# Minibinder mutations against UPF0122 protein DBY22_03915

The target is UPF0122 protein DBY22_03915, from Bacillota.

Target sequence: MENSRFTRSMLLDFYGELLTDKQRECFDLHYNEDLSLAEIAEQLGVSRQGVWDNIRRAETAMEDIEAKTGLLRRFEENRRELESLLTRLEALTGMTQGEAQDAARAAAEEVRAIIARG

Starting binder sequence: SKRSKKRRKRIIKAILDRIKEIVKEKEKQMDDKGKKLAKKVIKKIDKKKKELEDDDDDDEKTDEIIDFLIRGLLRLLEKLLD

This is the structural model for those sequences.
Amino acid sequence: MENSRFTRSMLLDFYGELLTDKQRECFDLHYNEDLSLAEIAEQLGVSRQGVWDNIRRAETAMEDIEAKTGLLRRFEENRRELESLLTRLEALTGMTQGEAQDAARAAAEEVRAIIARG
Amino acid sequence: SKRSKKRRKRIIKAILDRIKEIVKEKEKQMDDKGKKLAKKVIKKIDKKKKELEDDDDDDEKTDEIIDFLIRGLLRLLEKLLD
């Protein structure tokens, strides 16, 4: 099970739109902004128990979906493959001239745009 | 917002599509009872995808229904593969 703080940030980036606004806010403040449960409770005007419940529900939901579908893992794998392809296209641009170089450069731009869309 | 609603529908569709992929792959190895259940799950997924595409209502009730459905389908998937 991937419980690292870095991994939780990735879950939120990928699955966050499935969460309620309250769940997403509590989770983000705690794991990305490093606020304690007490600080979040004070900031949002809710109980510490309510903050904890929202964080726990958010984490459980995102982890359960990922465990059963592997969608984030597939996305990460695809991103790494695209980054590898981009590196190879950039190398090819440096090794070629004329029409071949233009084609490699155009392909690199397309891959770069896909990566930027996320 | 409209952008947030679009992103939400996109991730829900991706989840439904992935579950359908898994069910179709495992169906090949199931007995007749399992194949019938798999076909029912696939029909449910297709129906919900159509409802998702047809429904422009962006309120919280719609989101709660979709979230409940996703969780229900994940439990069905777990039971189907056991």

All structures and binding effects described here are computed predictions, not experimental measurements.

## A14I

Q: Binder A14, in helix 1, only grazes target L71. How does isoleucine compare?

A: The candidate underperforms in silico, and the starting design remains the template for further mutations. I14 does rest against target L71, so the added contact doesn't explain the result. A branched side chain may fit here less comfortably than alanine.

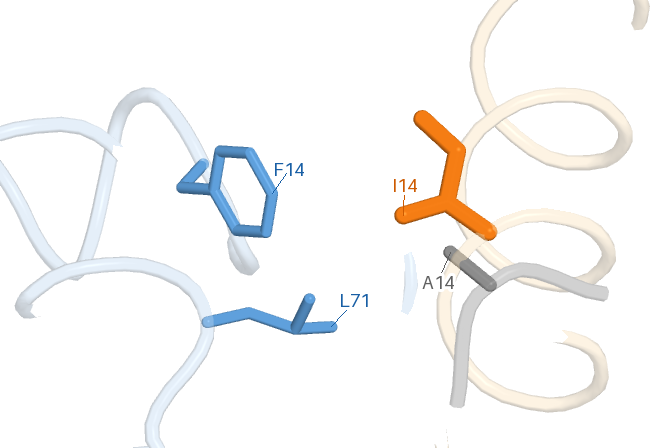
A14I near target F14 and L71, with the old side chain in gray, the new one in orange and target residues in blue. The close-ups each come from a single predicted structure, whose polar contacts are dashed; the description keeps to bonds found in a majority of the models.

## D17S

Q: Binder D17, in helix 1, has no lasting contact with the target. What does serine do there?

A: Predicted affinity decreases, and the mutation is dropped. The model cannot place this binder reliably. No lost target contact explains this, though aspartate may help steady the lysine-rich helix.

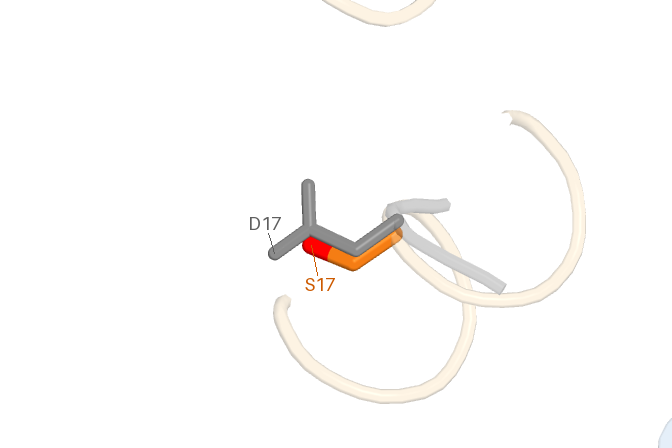
D17S, with no target residue near enough to be drawn.

## E78D

Q: Binder E78, in helix 3, lies against target K68. What follows from shortening it to aspartate?

A: The mutation is predicted to stabilize the complex and enters the template. D78 forms a salt bridge with target K68. The charge is unchanged, so the shorter side chain probably positions it better.

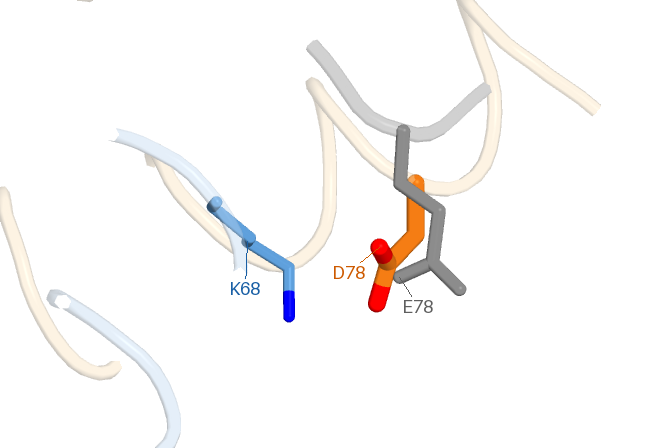
E78D beside target K68.

## I12Q/R18L

Q: In helix 1, binder I12 touches target L18. Binder R18 hydrogen-bonds to the backbone of target T69 and leans on T69 and L71, close to the like-charged R74. How does I12Q/R18L fare?

A: It is predicted to bind far worse and is discarded. No dependable binding arrangement emerges. Glutamine makes a greasy contact polar, and leucine cannot supply arginine's hydrogen bond; either could be responsible.

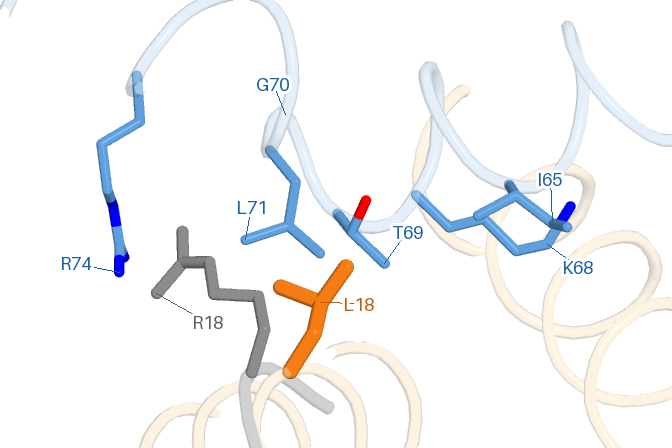
R18L, with the candidate laid onto the template's pose, near target I65, K68, T69, L71 and R74.

## I70T

Q: Binder I70, in helix 3, brushes target A61 and I65. What is the effect of threonine?

A: The candidate is predicted to bind worse, so the template stands. T70 keeps no stable target contact. Binder R7 also loses its salt bridge to target E17, and binder I11 its contact with target Y15. Even a lightly touching hydrophobic residue may help seat the helices.

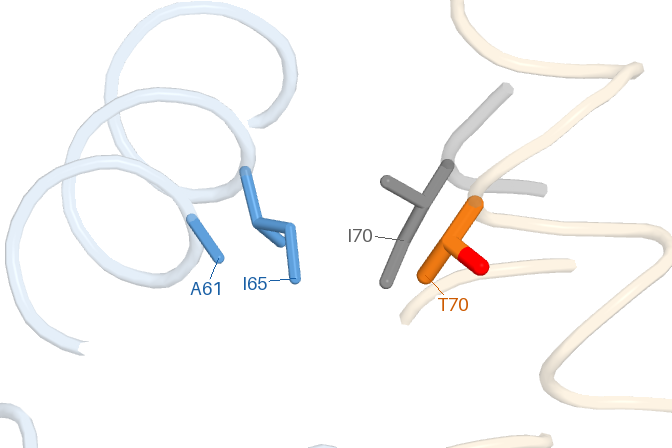
I70T near target A61 and I65.

## I66L

Q: Binder I66, in helix 3, sits against target L18. Does its isomer leucine make a difference?

A: Predicted affinity is essentially unchanged, and the template keeps isoleucine. L66 meets the same target leucine, suggesting that either shape serves in this setting.

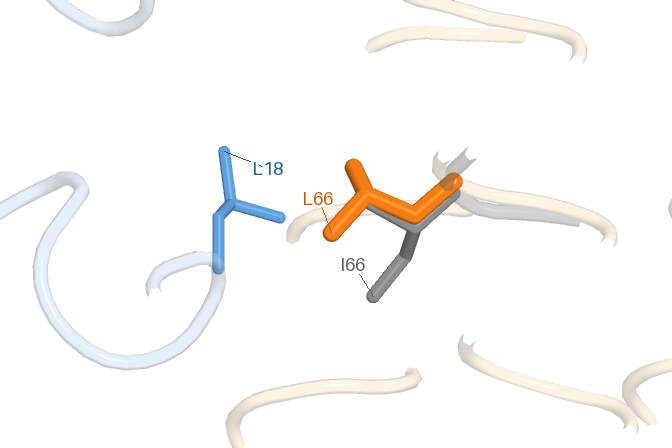
I66L beside target L18.

## I11V/R18Y

Q: Binder I11, in helix 1, nestles against target F14, Y15 and L18, while binder R18 engages target T69 and L71. What happens with valine and tyrosine in their places?

A: The pair is predicted to destabilize the complex greatly and is not kept. The binder's placement becomes uncertain. Valine may underfill the hydrophobic patch, and rigid tyrosine may miss the T69 backbone, but their effects cannot be separated.

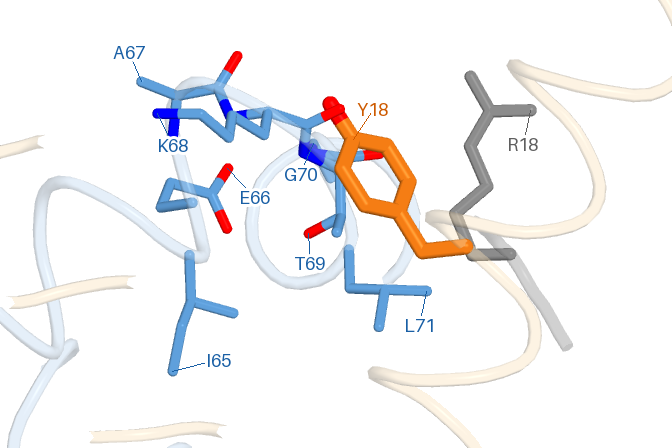
R18Y, with the candidate overlaid on the template's pose, near target I65, K68, T69, G70 and L71.

## R8K

Q: Binder R8, in helix 1, lies along target E17 and hydrogen-bonds to its backbone. How does lysine perform?

A: It performs about as well in silico, and the template is unchanged. K8 still touches target E17, but without the hydrogen bond, and binder R7 loses its salt bridge to E17. These polar links appear to contribute little.

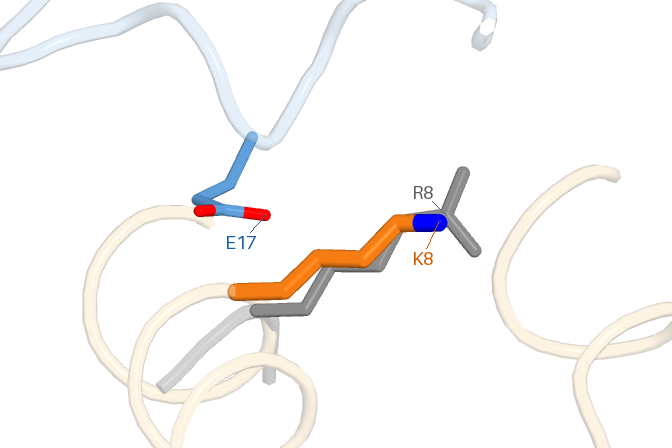
R8K beside target E17.

## A14F

Q: Binder A14 makes only glancing contact with target L71. What does an aromatic ring do there?

A: Predicted affinity falls sharply, so alanine stays. The model finds no convincing way to dock the candidate. Together with A14I, this suggests a tight space where greater bulk costs more.

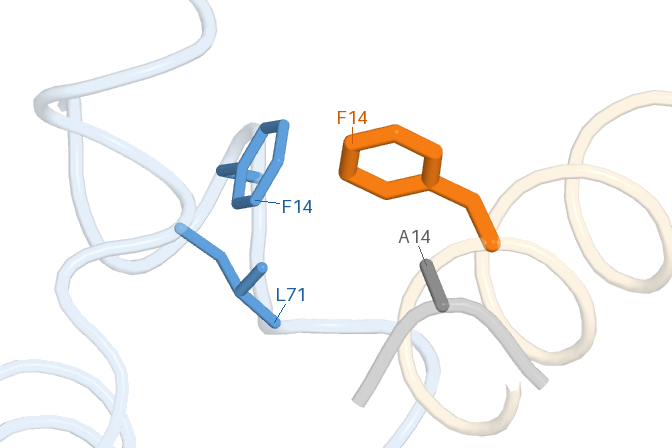
A14F near target F14 and L71.

## I11A

Q: Binder I11 covers target F14, Y15 and L18. What is the result of alanine at this position?

A: The candidate underperforms by a wide margin in silico and is set aside. Its position on the target is unresolved. A methyl group probably leaves too much of this hydrophobic patch uncovered.

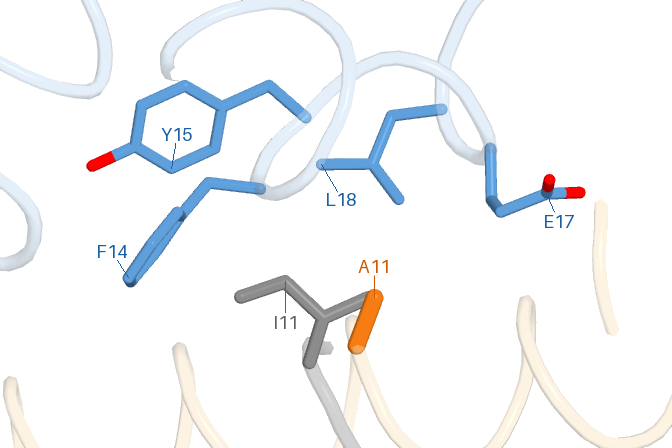
I11A facing target F14, Y15, E17 and L18.

## I15N/E21K

Q: In helix 1, binder I15 contacts target Y15, L18, I65 and L71, and binder E21 forms a salt bridge with target R74. How does I15N/E21K compare?

A: The model predicts much worse binding, and neither mutation is retained. No trustworthy complex results. Asparagine puts an amide among hydrophobic residues, while lysine brings a positive charge toward R74. Either or both may do the damage.

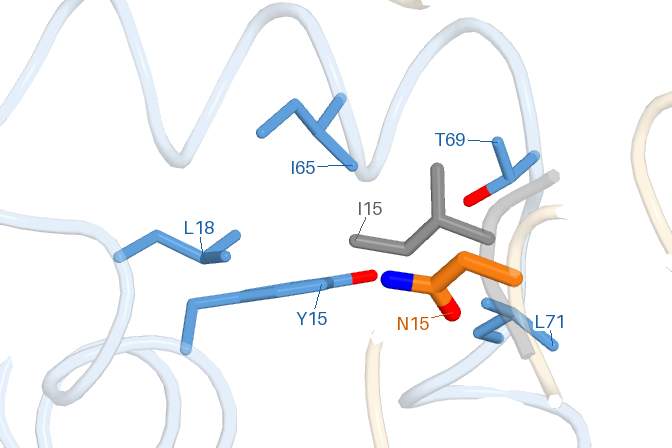
I15N, with the candidate superimposed on the template's pose, near target Y15, L18, I65, T69 and L71.

## L77G

Q: Binder L77, in helix 3, rests against target K68. What does glycine change?

A: Predicted affinity drops steeply, and leucine stays. The binder has no well-defined placement. Glycine offers no side chain to meet the lysine's hydrocarbon stem, and it may also loosen the helix carrying binder D78.

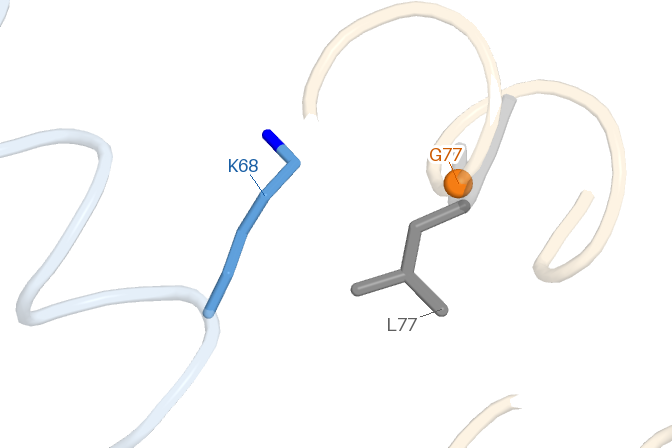
L77G beside target K68.

## S4A

Q: Binder S4, early in helix 1, has only marginal contact with target E17 in the template. Does removing its hydroxyl matter?

A: The candidate is predicted to bind about equally well, and serine is kept. A4 likewise just skims target E17. The salt bridge from binder R7 to E17 disappears, again suggesting that this edge of the interface is forgiving.

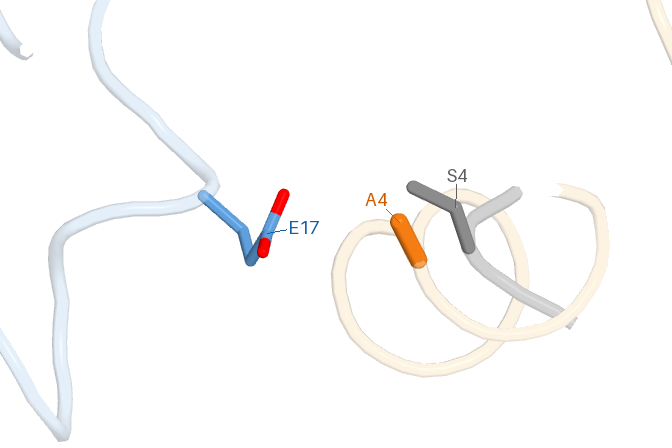
S4A near target E17.

## I11L

Q: Binder I11 sits against target F14, Y15 and L18. How does leucine, equal in size but branched differently, fare?

A: It outperforms isoleucine in silico and joins E78D in the template. L11 touches the same target residues, so the contacts alone don't explain the gain. Leucine may fit the patch more closely, and it generally favors helices more.

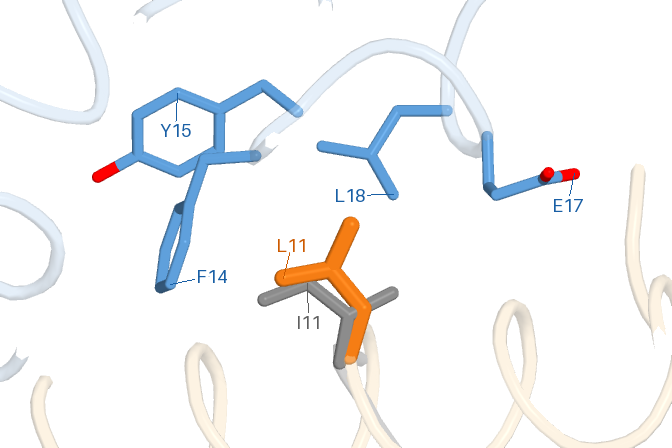
I11L facing target F14, Y15, E17 and L18.

## L11W/I70K

Q: Binder L11 now covers target F14, Y15 and L18, and binder I70 lightly touches target A61. What comes of tryptophan and lysine at these positions?

A: The pair is predicted to destabilize the complex severely and is rejected. The binder shifts, with W11 meeting target D13, F14 and F75, and K70 reaching target L18. Binder R8 trades its backbone hydrogen bond for a salt bridge with target E17, and binder I66 and L69 gain contacts with target E17 and L18, respectively. Binder S4 loses a hydrogen bond to E17, and binder I15 leaves L18. The large ring, the new charge or both may push the helices out of place.

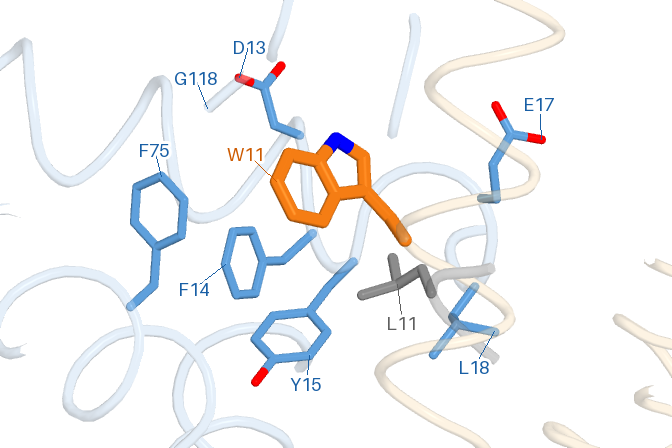
L11W among target D13, F14, Y15, E17, L18 and F75.

## I19D

Q: Binder I19, in helix 1, leans on target T69. What is the effect of aspartate?

A: The candidate is predicted to bind far worse and goes no further. The model cannot settle where it sits. Aspartate is a poor partner for threonine's methyl group and a weak helix former, and either could matter.

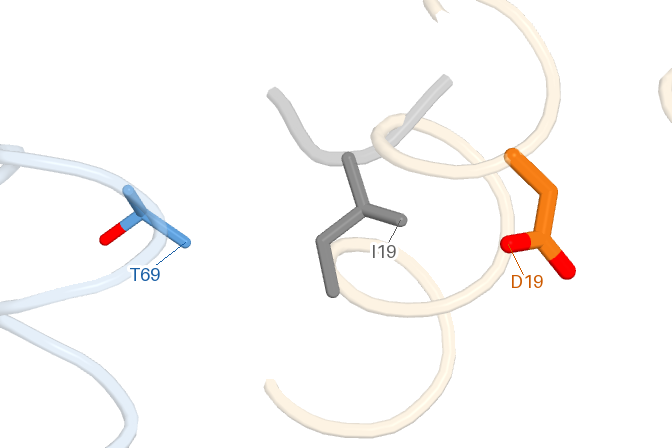
I19D, with the candidate laid over the template's pose, beside target T69.

## I66L with L11 present

Q: Binder I66 still touches target L18, but the template now carries L11. How does I66L perform here?

A: Predicted affinity decreases, and isoleucine stays. L66 retains the contact with target L18, so no lost partner accounts for the result. Binder positions 11 and 66 both meet that leucine, so the shape of one may constrain the other.

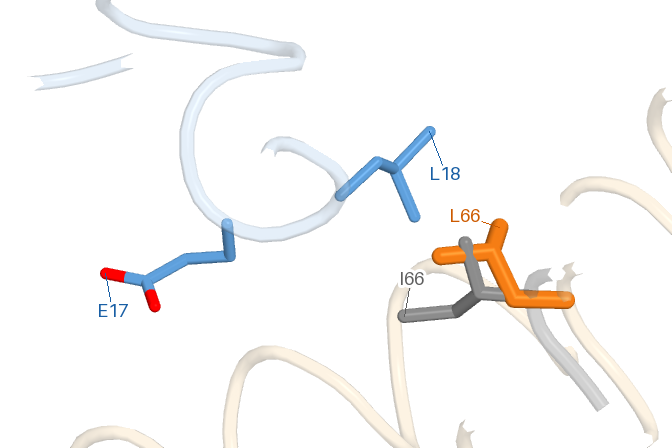
I66L near target E17 and L18.

## R8K/R71N

Q: Binder R8 touches target E17 and hydrogen-bonds to its backbone, while binder R71, in helix 3, has no persistent target partner. What does R8K/R71N do?

A: Predicted affinity increases, and both mutations enter the template. K8 touches E17 without the hydrogen bond, and N71 has no lasting target contact. Elsewhere, binder L69 gains contact with target I65, binder I70 settles against target A61, and binder R75 forms a salt bridge with target D64. Helix 3 may therefore sit better. R8K alone was neutral on an earlier template, which hints at a role for R71N, but that mutation is never tested separately.

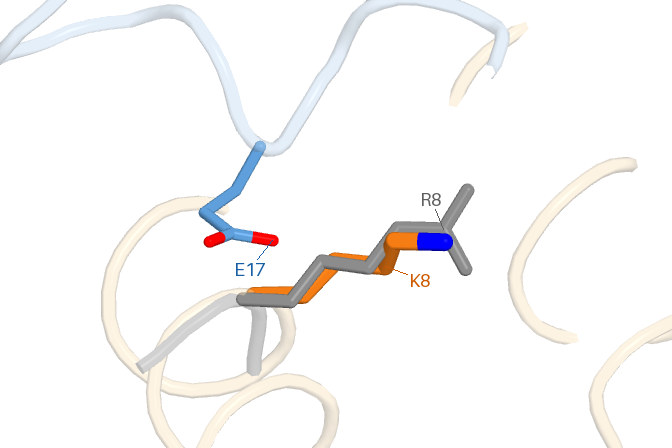
R8K next to target E17.

## I15T

Q: Binder I15 reaches target Y15, L18, I65 and L71. How does threonine compare?

A: The candidate underperforms in silico and is not adopted. Of those partners, T15 keeps only L71. Binder R7 swaps its salt bridge with target E17 for a hydrogen bond to the backbone of target F14, and contact with target I65 passes from binder L69 to I70. A smaller, more polar side chain probably cannot span this hydrophobic surface.

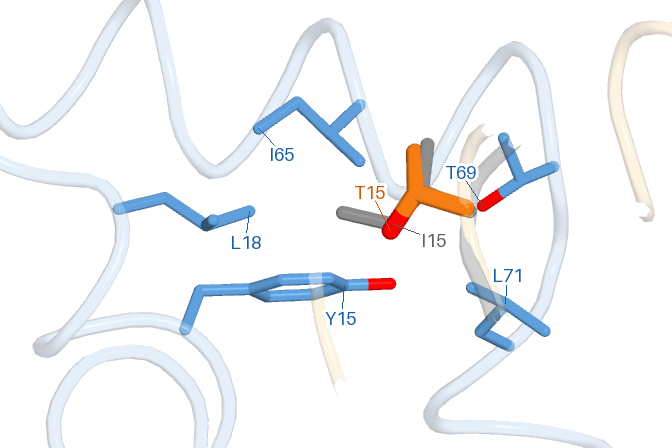
I15T among target Y15, L18, I65, T69 and L71.

## The final design

The best design carries R8K/I11L/R71N/E78D. It is predicted to bind far better than the starting design, with a confidently modelled interface.

Final binder sequence: SKRSKKRKKRLIKAILDRIKEIVKEKEKQMDDKGKKLAKKVIKKIDKKKKELEDDDDDDEKTDEIIDFLINGLLRLLDKLLD

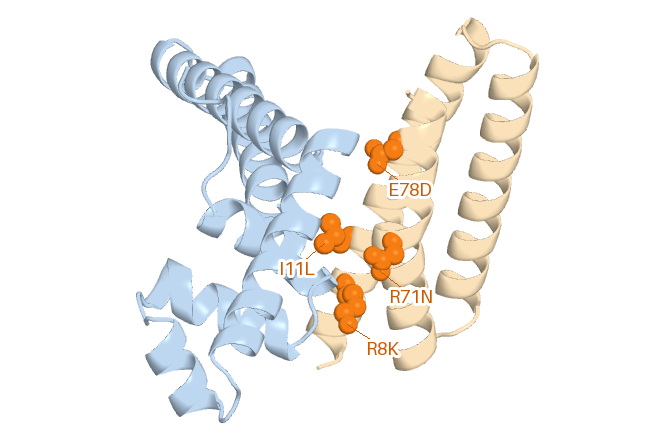
The final complex, with the target in pale blue, the binder in pale orange and the side chains that differ from the start as orange spheres.

## What this target wants from a binder

The predictions favor medium-sized aliphatic side chains over the target's helical patch of F14, Y15, L18, I65 and L71. Binder L11 and I15 form the center of this interface, supported by I66 against target L18, I19 against T69, I70 against A61 and L77 against K68. Shape matters too: leucine is preferred at binder position 11 and, alongside it, isoleucine at 66.

Around that center, the predictions favor a short acidic side chain at binder position 78, paired with target K68. The final model also pairs binder E21 with target R74 and binder R75 with target D64, while binder R18 hydrogen-bonds to the backbone of target T69. None of these last residues is tested alone. The polar links from binder positions 4, 7 and 8 to target E17 seem more dispensable.

The predictions argue against bulk at binder position 14, alanine at 11, smaller polar or charged residues at 15, 19 and 70, and glycine at 77. Positions away from the target also deserve care, since replacing binder D17 with serine lowers predicted affinity.